Client: My target is the M penetrans family 1 protein from Flavobacteriales: MRFFKYILPITAFLLIFSFVDHDFHTSTTKIELNSGSTSLNFTSKFVTADLEEGLGVSLQNEAEFKAAVERYLKSNFTVKINGVSKSYNFASVQTSPKATRLYFEIPNVGEIKSIEIRNAMLVNVFADQQNFMTFSINGKRDNFVSRKGNEVGKINL

My starting minibinder is: DDDDEDAALIAILEELMFAVQMPLFYADDDGDGDDDEDRWRRLLRPLMRLQRRLERRIAARAQ

Folding the sequences together gives this model.
């Protein structure tokens, strides 16, 4: 019942502003541990132009761009599992003019009781950056959005 | 309370924004998926704008 009183104002706001074309800055990362697997897998999607702006490196210099993205990720995306900092292996970067996908993993994880992620990707480049993270850990799902001033999320399992 | 209502709206907006992010995440990077991706982006932009307006209202009242 309480949520129905919000439907009209949200709908009216969406209708009014649906014709305004402003740039907003987002990314999405899926964090997954499938049943029977010991590898915690990360798949991130970024807007290529946003990474180019933040890194000062064009996709036209693809090797330099990929190397810069990897260094940037390692400095701005950190993981603790069960309170212990973990290094991840950077598996690959898939680039295109519109989107850049990052694939990285933490192998040989044991039982996960908590995951804490600092995701500061692009938050110092774009004031409105929101980094969406969705977790799927042995069938349990959770979500967190990081942004400037609130860059650390912790999920308890 | 006005802060409680704004916070409840922000929580609803965040759920909606996650629902929109999944089609965008799986959208084709190479193609001219411009029609579908553009539709999802057109939904995302006003949701984020409304969220920021509500957050500013809460911050202004905390002064």

Consultant: All structures and outcomes here are computed, and none has experimental support.

Client: The first change is R49H. Binder Arg49 only grazes the target's Val20 and Phe24. Which binds more tightly, this variant or the starting baseline?

Consultant: Neither; the predictions look equivalent, so the baseline stays. His49 rests against target Phe13, Phe17, His22 and Phe24, but these extra ring contacts bring no evident benefit.

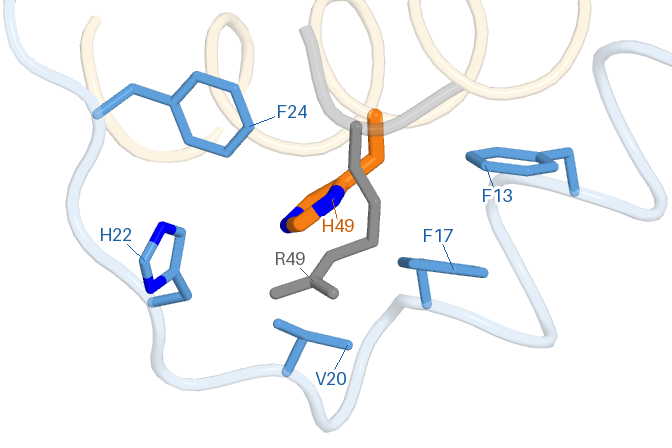
R49H near target Phe13, Phe17, His22 and Phe24, with the old side chain gray, the new one orange and target residues blue. Here and below, any dashes link polar atoms that lie close in one sampled model; only those that persist from model to model count as bonds in the text.

Client: Which way does binding move with F25M plus E37Q? Phe25 lies against target Thr28, Lys30, Thr43 and Lys45, its backbone hydrogen-bonding to Arg101. Glu37 brushes target Lys45.

Consultant: Downward, in the prediction, so both are dropped. Met25 keeps most contacts but trades target Lys30 for Thr29, and Gln37 hydrogen-bonds to Lys45. Losing a flat ring or a negative charge near this basic patch could each be responsible.

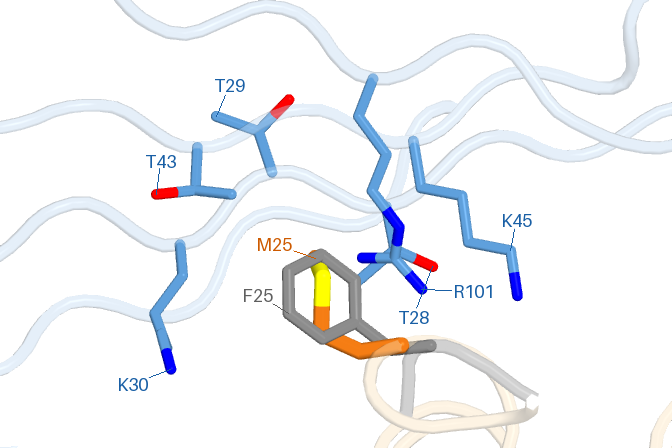
F25M with target Thr28, Thr29, Lys30, Thr43, Lys45 and Arg101.

Client: What happens with I12M? Ile12 has no lasting contact with the target.

Consultant: Predicted binding stays put, as does the baseline. Met12 makes no lasting contact either. Binder Arg41 and Leu44 now reach target Phe24, without apparent gain.

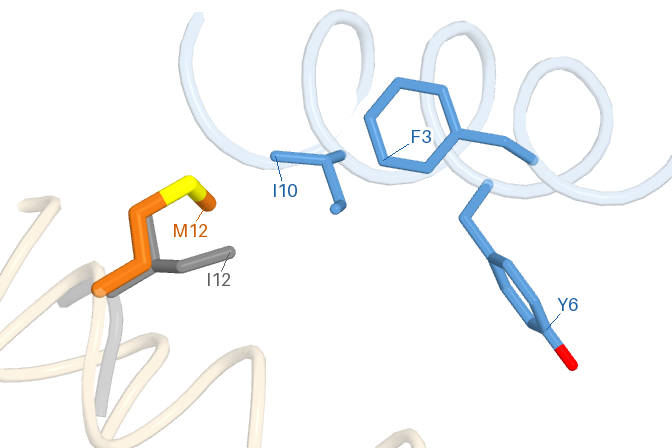
I12M with target Phe3, Tyr6 and Ile10.

Client: Is the variant with E14I and Q21L a stronger binder? Glu14 skims target Val145, while Gln21 hydrogen-bonds to target Thr28 and leans on Phe132.

Consultant: Yes, it is predicted to be stronger and becomes the baseline. Ile14 still only skims Val145, and Leu21 packs against Thr28 and Phe132. The binder shifts: its Phe25 leaves target Thr43, Lys45 and Arg101, gaining Thr29, Phe132 and a backbone hydrogen bond to Lys30. A better nonpolar cluster around Phe132 is plausible, though neither change can be credited alone.

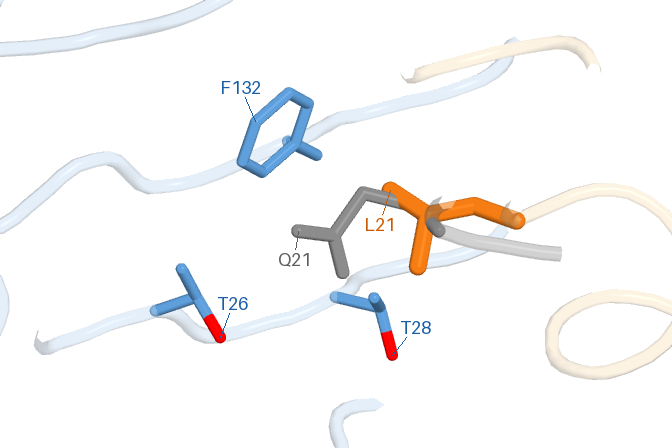
Q21L with target Thr26, Thr28 and Phe132.

Client: Can you tell me how binding shifts, if at all, with R45Y and R52V? Arg45 rests on target Phe24, and Arg52 lightly touches target His22, Phe24 and Asp128.

Consultant: It shifts downward in the model, so neither is kept. Tyr45 contacts target His22, Asp23 and Phe24 and hydrogen-bonds to the Phe24 backbone, while Val52 loses touch. Binder Arg41 also loses its bond to target Lys45. Removing two positive charges near acidic residues may be the cost.

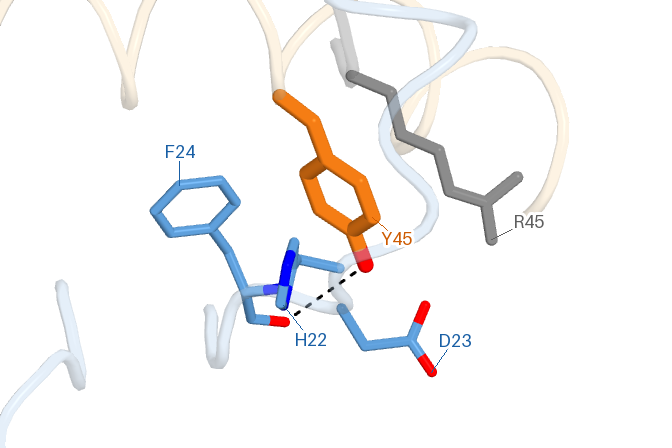
R45Y with target His22, Asp23 and Phe24.

Client: Phe25 now covers target Thr28, Thr29, Lys30, Phe132 and Thr134. Which binds more tightly, F25H or the baseline?

Consultant: They are predicted to be about level, so Phe25 stays. The binder repositions, with His25 leaving Phe132 and Thr134 and hydrogen-bonding to target Thr28, Arg101 and the Thr43 backbone. These polar bonds may offset the lost packing.

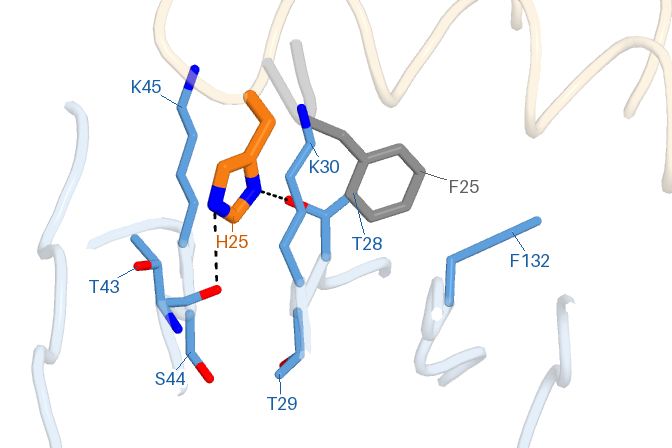
F25H with target Thr28, Thr29, Lys30, Thr43, Ser44, Lys45 and Phe132.

Client: Where does binding go with L21R and E37M? Leu21 sits on target Thr28 and Phe132. Glu37 touches target Lys45 and forms a salt bridge with Arg101.

Consultant: Sharply downward, by prediction, and both are discarded. No reliable bound arrangement emerges, so I can only infer causes: a long, charged side chain enters a nonpolar contact, and a salt bridge becomes impossible.

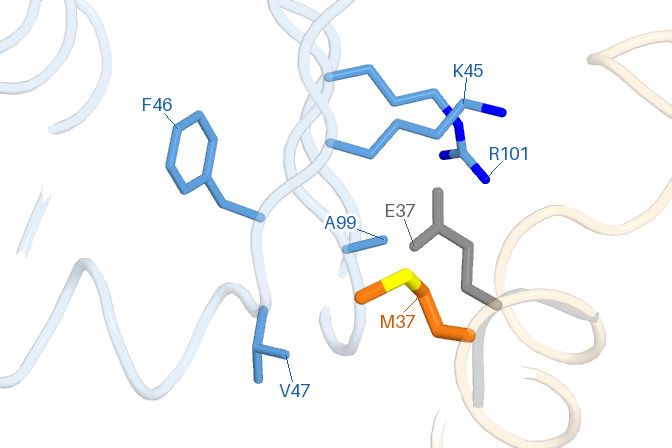
E37M, with the variant laid onto the earlier design's pose, beside target Lys45, Phe46, Val47, Ala99 and Arg101.

Client: What happens with R41V? Arg41 hydrogen-bonds to the target's Thr26 side chain and the backbones of Thr26 and Lys45, and touches Val47.

Consultant: Binding likely goes down in the model, so Arg41 stays. Val41 makes no steady contact, presumably because it is short and has no side-chain hydrogen-bond donor. A new salt bridge from binder Arg52 to target Asp128 does not make up the loss.

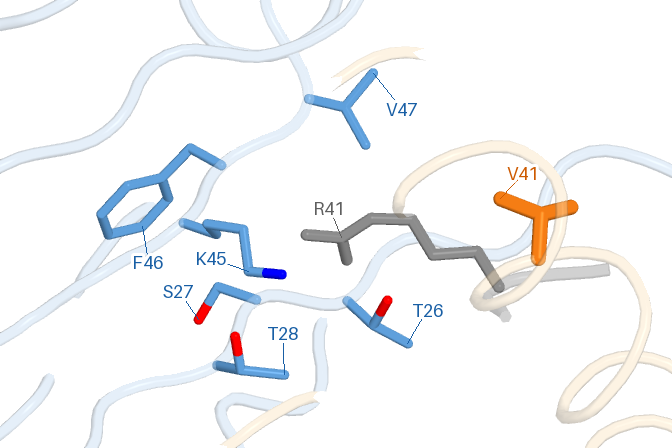
R41V with target Thr26, Ser27, Thr28, Lys45, Phe46 and Val47.

Client: Is L21Y stronger than the baseline, where Leu21 meets target Thr28 and Phe132?

Consultant: No, it is predicted to be far weaker and is rejected. The model cannot place this binder with confidence. Since glutamine and leucine both fit here, tyrosine's rigid ring is probably too bulky. Crowding could apply to the earlier arginine too.

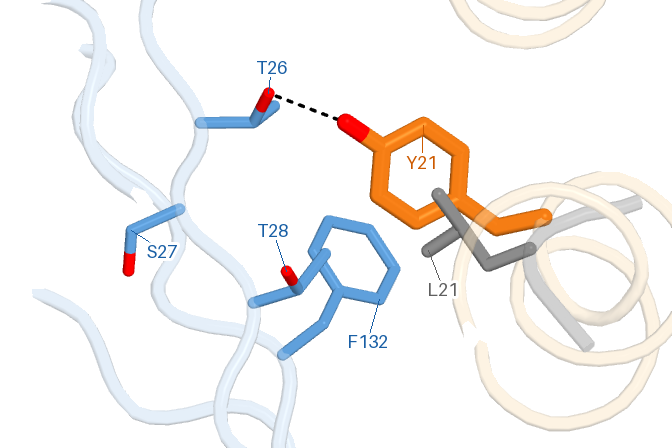
L21Y with target Thr26, Ser27, Thr28 and Phe132.

Client: How does binding shift with Y26N and R41F? Tyr26 lies along target Lys30, and Arg41 has its hydrogen bonds to target Thr26 and Lys45.

Consultant: The predicted shift is downward, leaving the baseline unchanged. Asn26 scarcely reaches Lys30, and Phe41 only grazes target Phe24. Like valine, phenylalanine cannot supply arginine's hydrogen bonds, although the lost tyrosine packing may matter too.

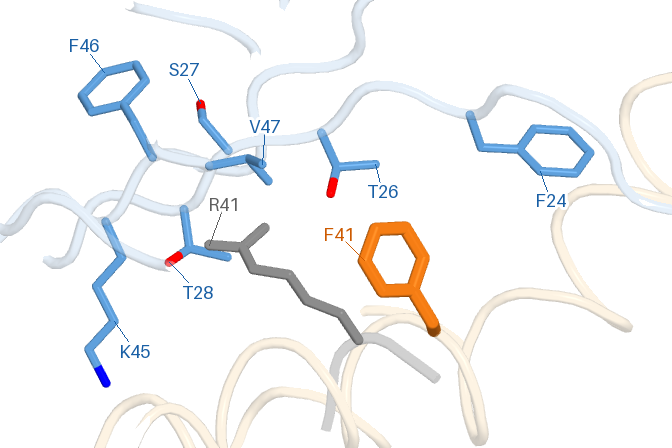
R41F with target Phe24, Thr26, Ser27, Thr28, Lys45, Phe46 and Val47.

Client: Met48 contacts target Phe24, Thr26 and Gln130. Which binds more tightly, M48L or the baseline?

Consultant: The M48L variant does in the prediction, and it is carried forward. Leu48 keeps Phe24 and Thr26 but lets go of Gln130. Binder Arg52 gains a salt bridge to target Asp128, and binder Asp38 replaces Asp35 at target Lys98, while binder Arg41 loses its bond to Lys45. The less flexible leucine may seat its helix better.

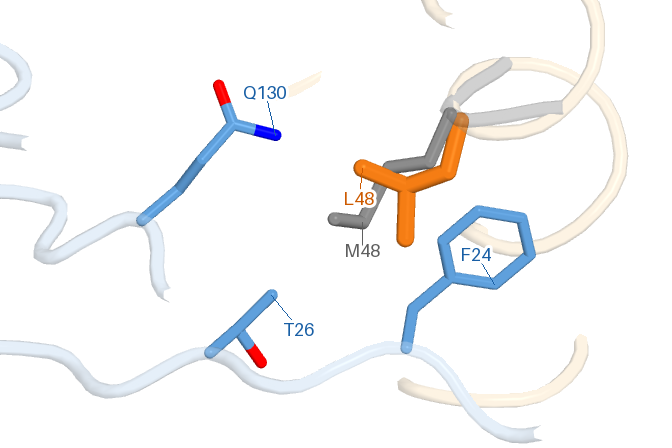
M48L with target Phe24, Thr26 and Gln130.

Client: With Leu48 in place, which way does F25H move binding? Phe25 still spans target Thr28, Thr29, Lys30, Phe132 and Thr134.

Consultant: Downward, the model says, so Phe25 remains. His25 retains only Thr29 and Lys30, and binder Tyr26 slips off Lys30. This time histidine finds no new hydrogen bonds, which may leave the lost packing uncompensated.

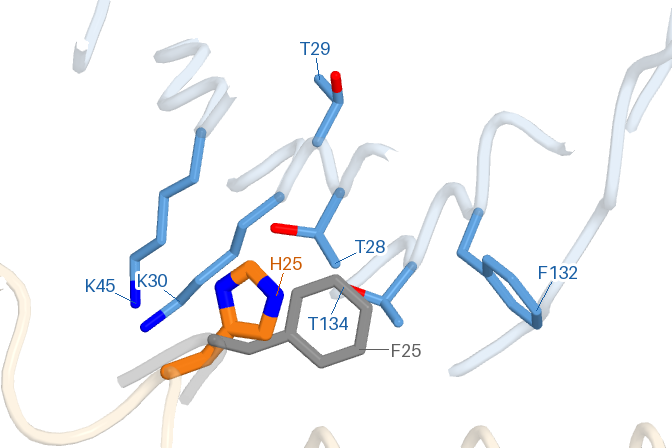
F25H with target Thr28, Thr29, Lys30, Lys45, Phe132 and Thr134.

Client: What happens with L24Y? Leu24 touches target Lys45 and hydrogen-bonds to it through its own backbone.

Consultant: Predicted binding goes up, making this the baseline. Tyr24 preserves both interactions and also reaches target Thr28, while binder Glu37 gains contact with target Ala99. The broad ring probably covers more of the strand surface while lying along the lysine's hydrocarbon stem.

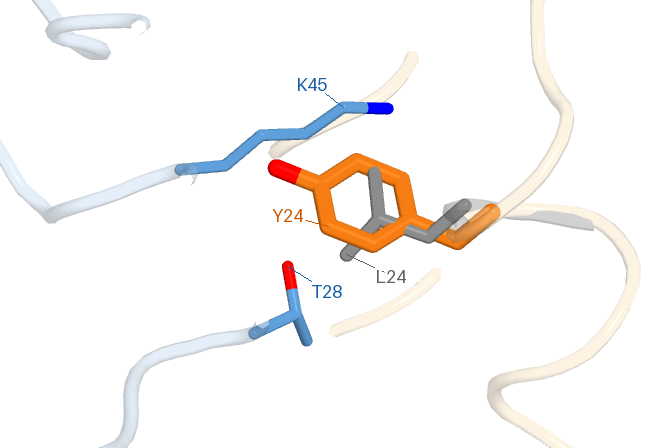
L24Y with target Thr28 and Lys45.

Client: Is F25H stronger next to Tyr24? Phe25 has the same target partners, including Phe132 and Thr134.

Consultant: No, it is predicted to be much weaker and is not adopted. His25 hydrogen-bonds to target Thr28 and the Lys30 backbone but again loses Phe132 and Thr134. Polar bonds seem an unreliable substitute for that packing, though the contacts don't explain why this drop is so large.

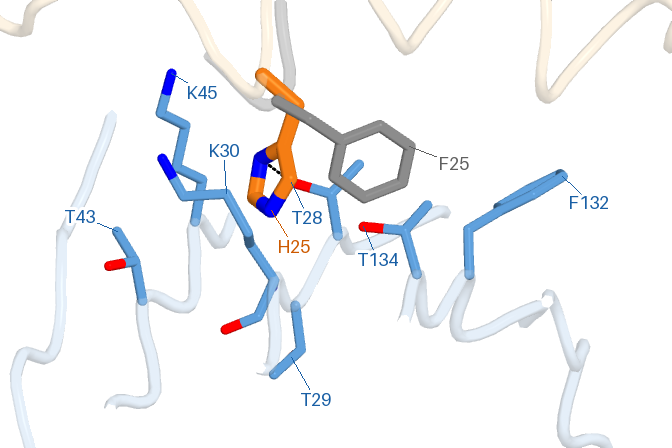
F25H with target Thr28, Thr29, Lys30, Thr43, Lys45, Phe132 and Thr134.

Client: How does binding shift if M22F accompanies F25H? Met22 just brushes target Thr134, Arg141 and Asn143, and Phe25 holds its usual patch.

Consultant: It shifts downward in the prediction, so the pair is dropped. Phe22 takes over that patch, target Thr28, Thr29, Lys30, Phe132 and Thr134, leaving His25 without steady contact. Binder Tyr24 loses its hydrogen bond to target Lys45, and binder Tyr26 loses Lys30 and Arg141. Filling the site from another position apparently disturbs the neighbors.

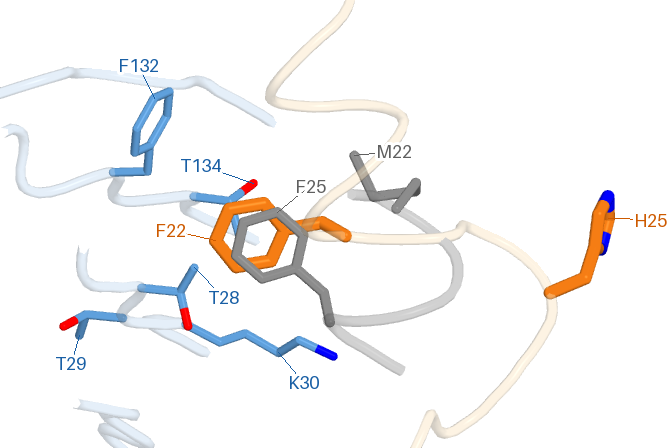
F25H and M22F, with the old binder laid onto the new pose, beside target Thr28, Thr29, Lys30, Phe132 and Thr134.

Client: And M22F alone, replacing those light contacts with target Thr134, Arg141 and Asn143? Does it or the baseline bind more tightly?

Consultant: Neither; they are computed to be about equal, so Met22 stays. Phe22 rests on target Arg141, which seems to add little while binder Phe25 occupies the main patch.

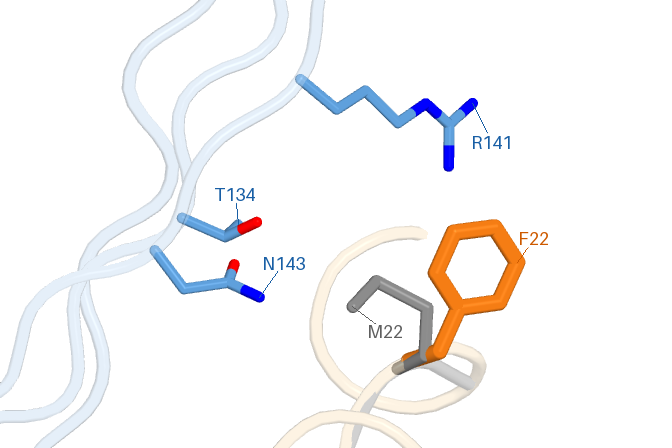
M22F with target Thr134, Arg141 and Asn143.

Client: Which design is best overall?

Consultant: The one carrying E14I, Q21L, L24Y and M48L. It is predicted to bind far better than the start, with a confidently modelled interface: DDDDEDAALIAILIELMFAVLMPYFYADDDGDGDDDEDRWRRLLRPLLRLQRRLERRIAARAQ

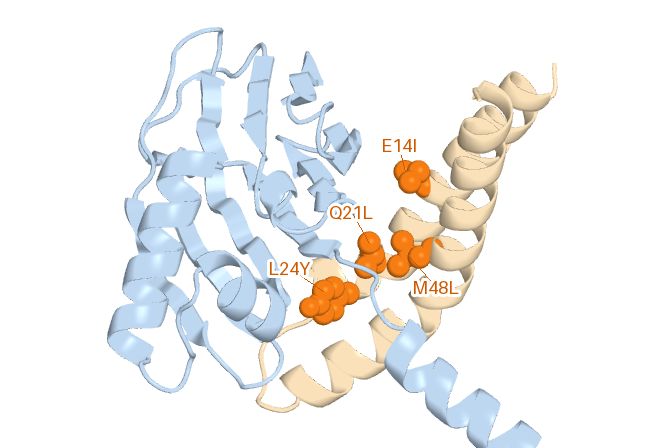
The final complex, with the target pale blue, the binder pale orange and side chains that differ from the start as orange spheres.

Client: So what does this target want from a binder?

Consultant: The predictions favor a nonpolar cluster on target Phe132, formed by binder Met17, Phe18, Leu21 and Phe25. Position 21 suits a medium-sized side chain such as leucine, and position 25 suits phenylalanine. Beside them, Tyr24 covers target Thr28 and Lys45, and Tyr26 meets Lys30.

On the second helix, they favor leucine at 48 against target Phe24 and Thr26, and a long hydrogen-bond donor, arginine, at 41. The design also retains complementary charges, though their individual value is untested: binder Glu37, Asp38, Arg52 and Glu55 pair with target Arg101, Lys98, Asp128 and Arg147, respectively.

The predictions argue against bulky residues at 21, histidine at 25 and nonpolar replacements at 41. Extra contacts alone, as at 22 and 49, bring no predicted gain.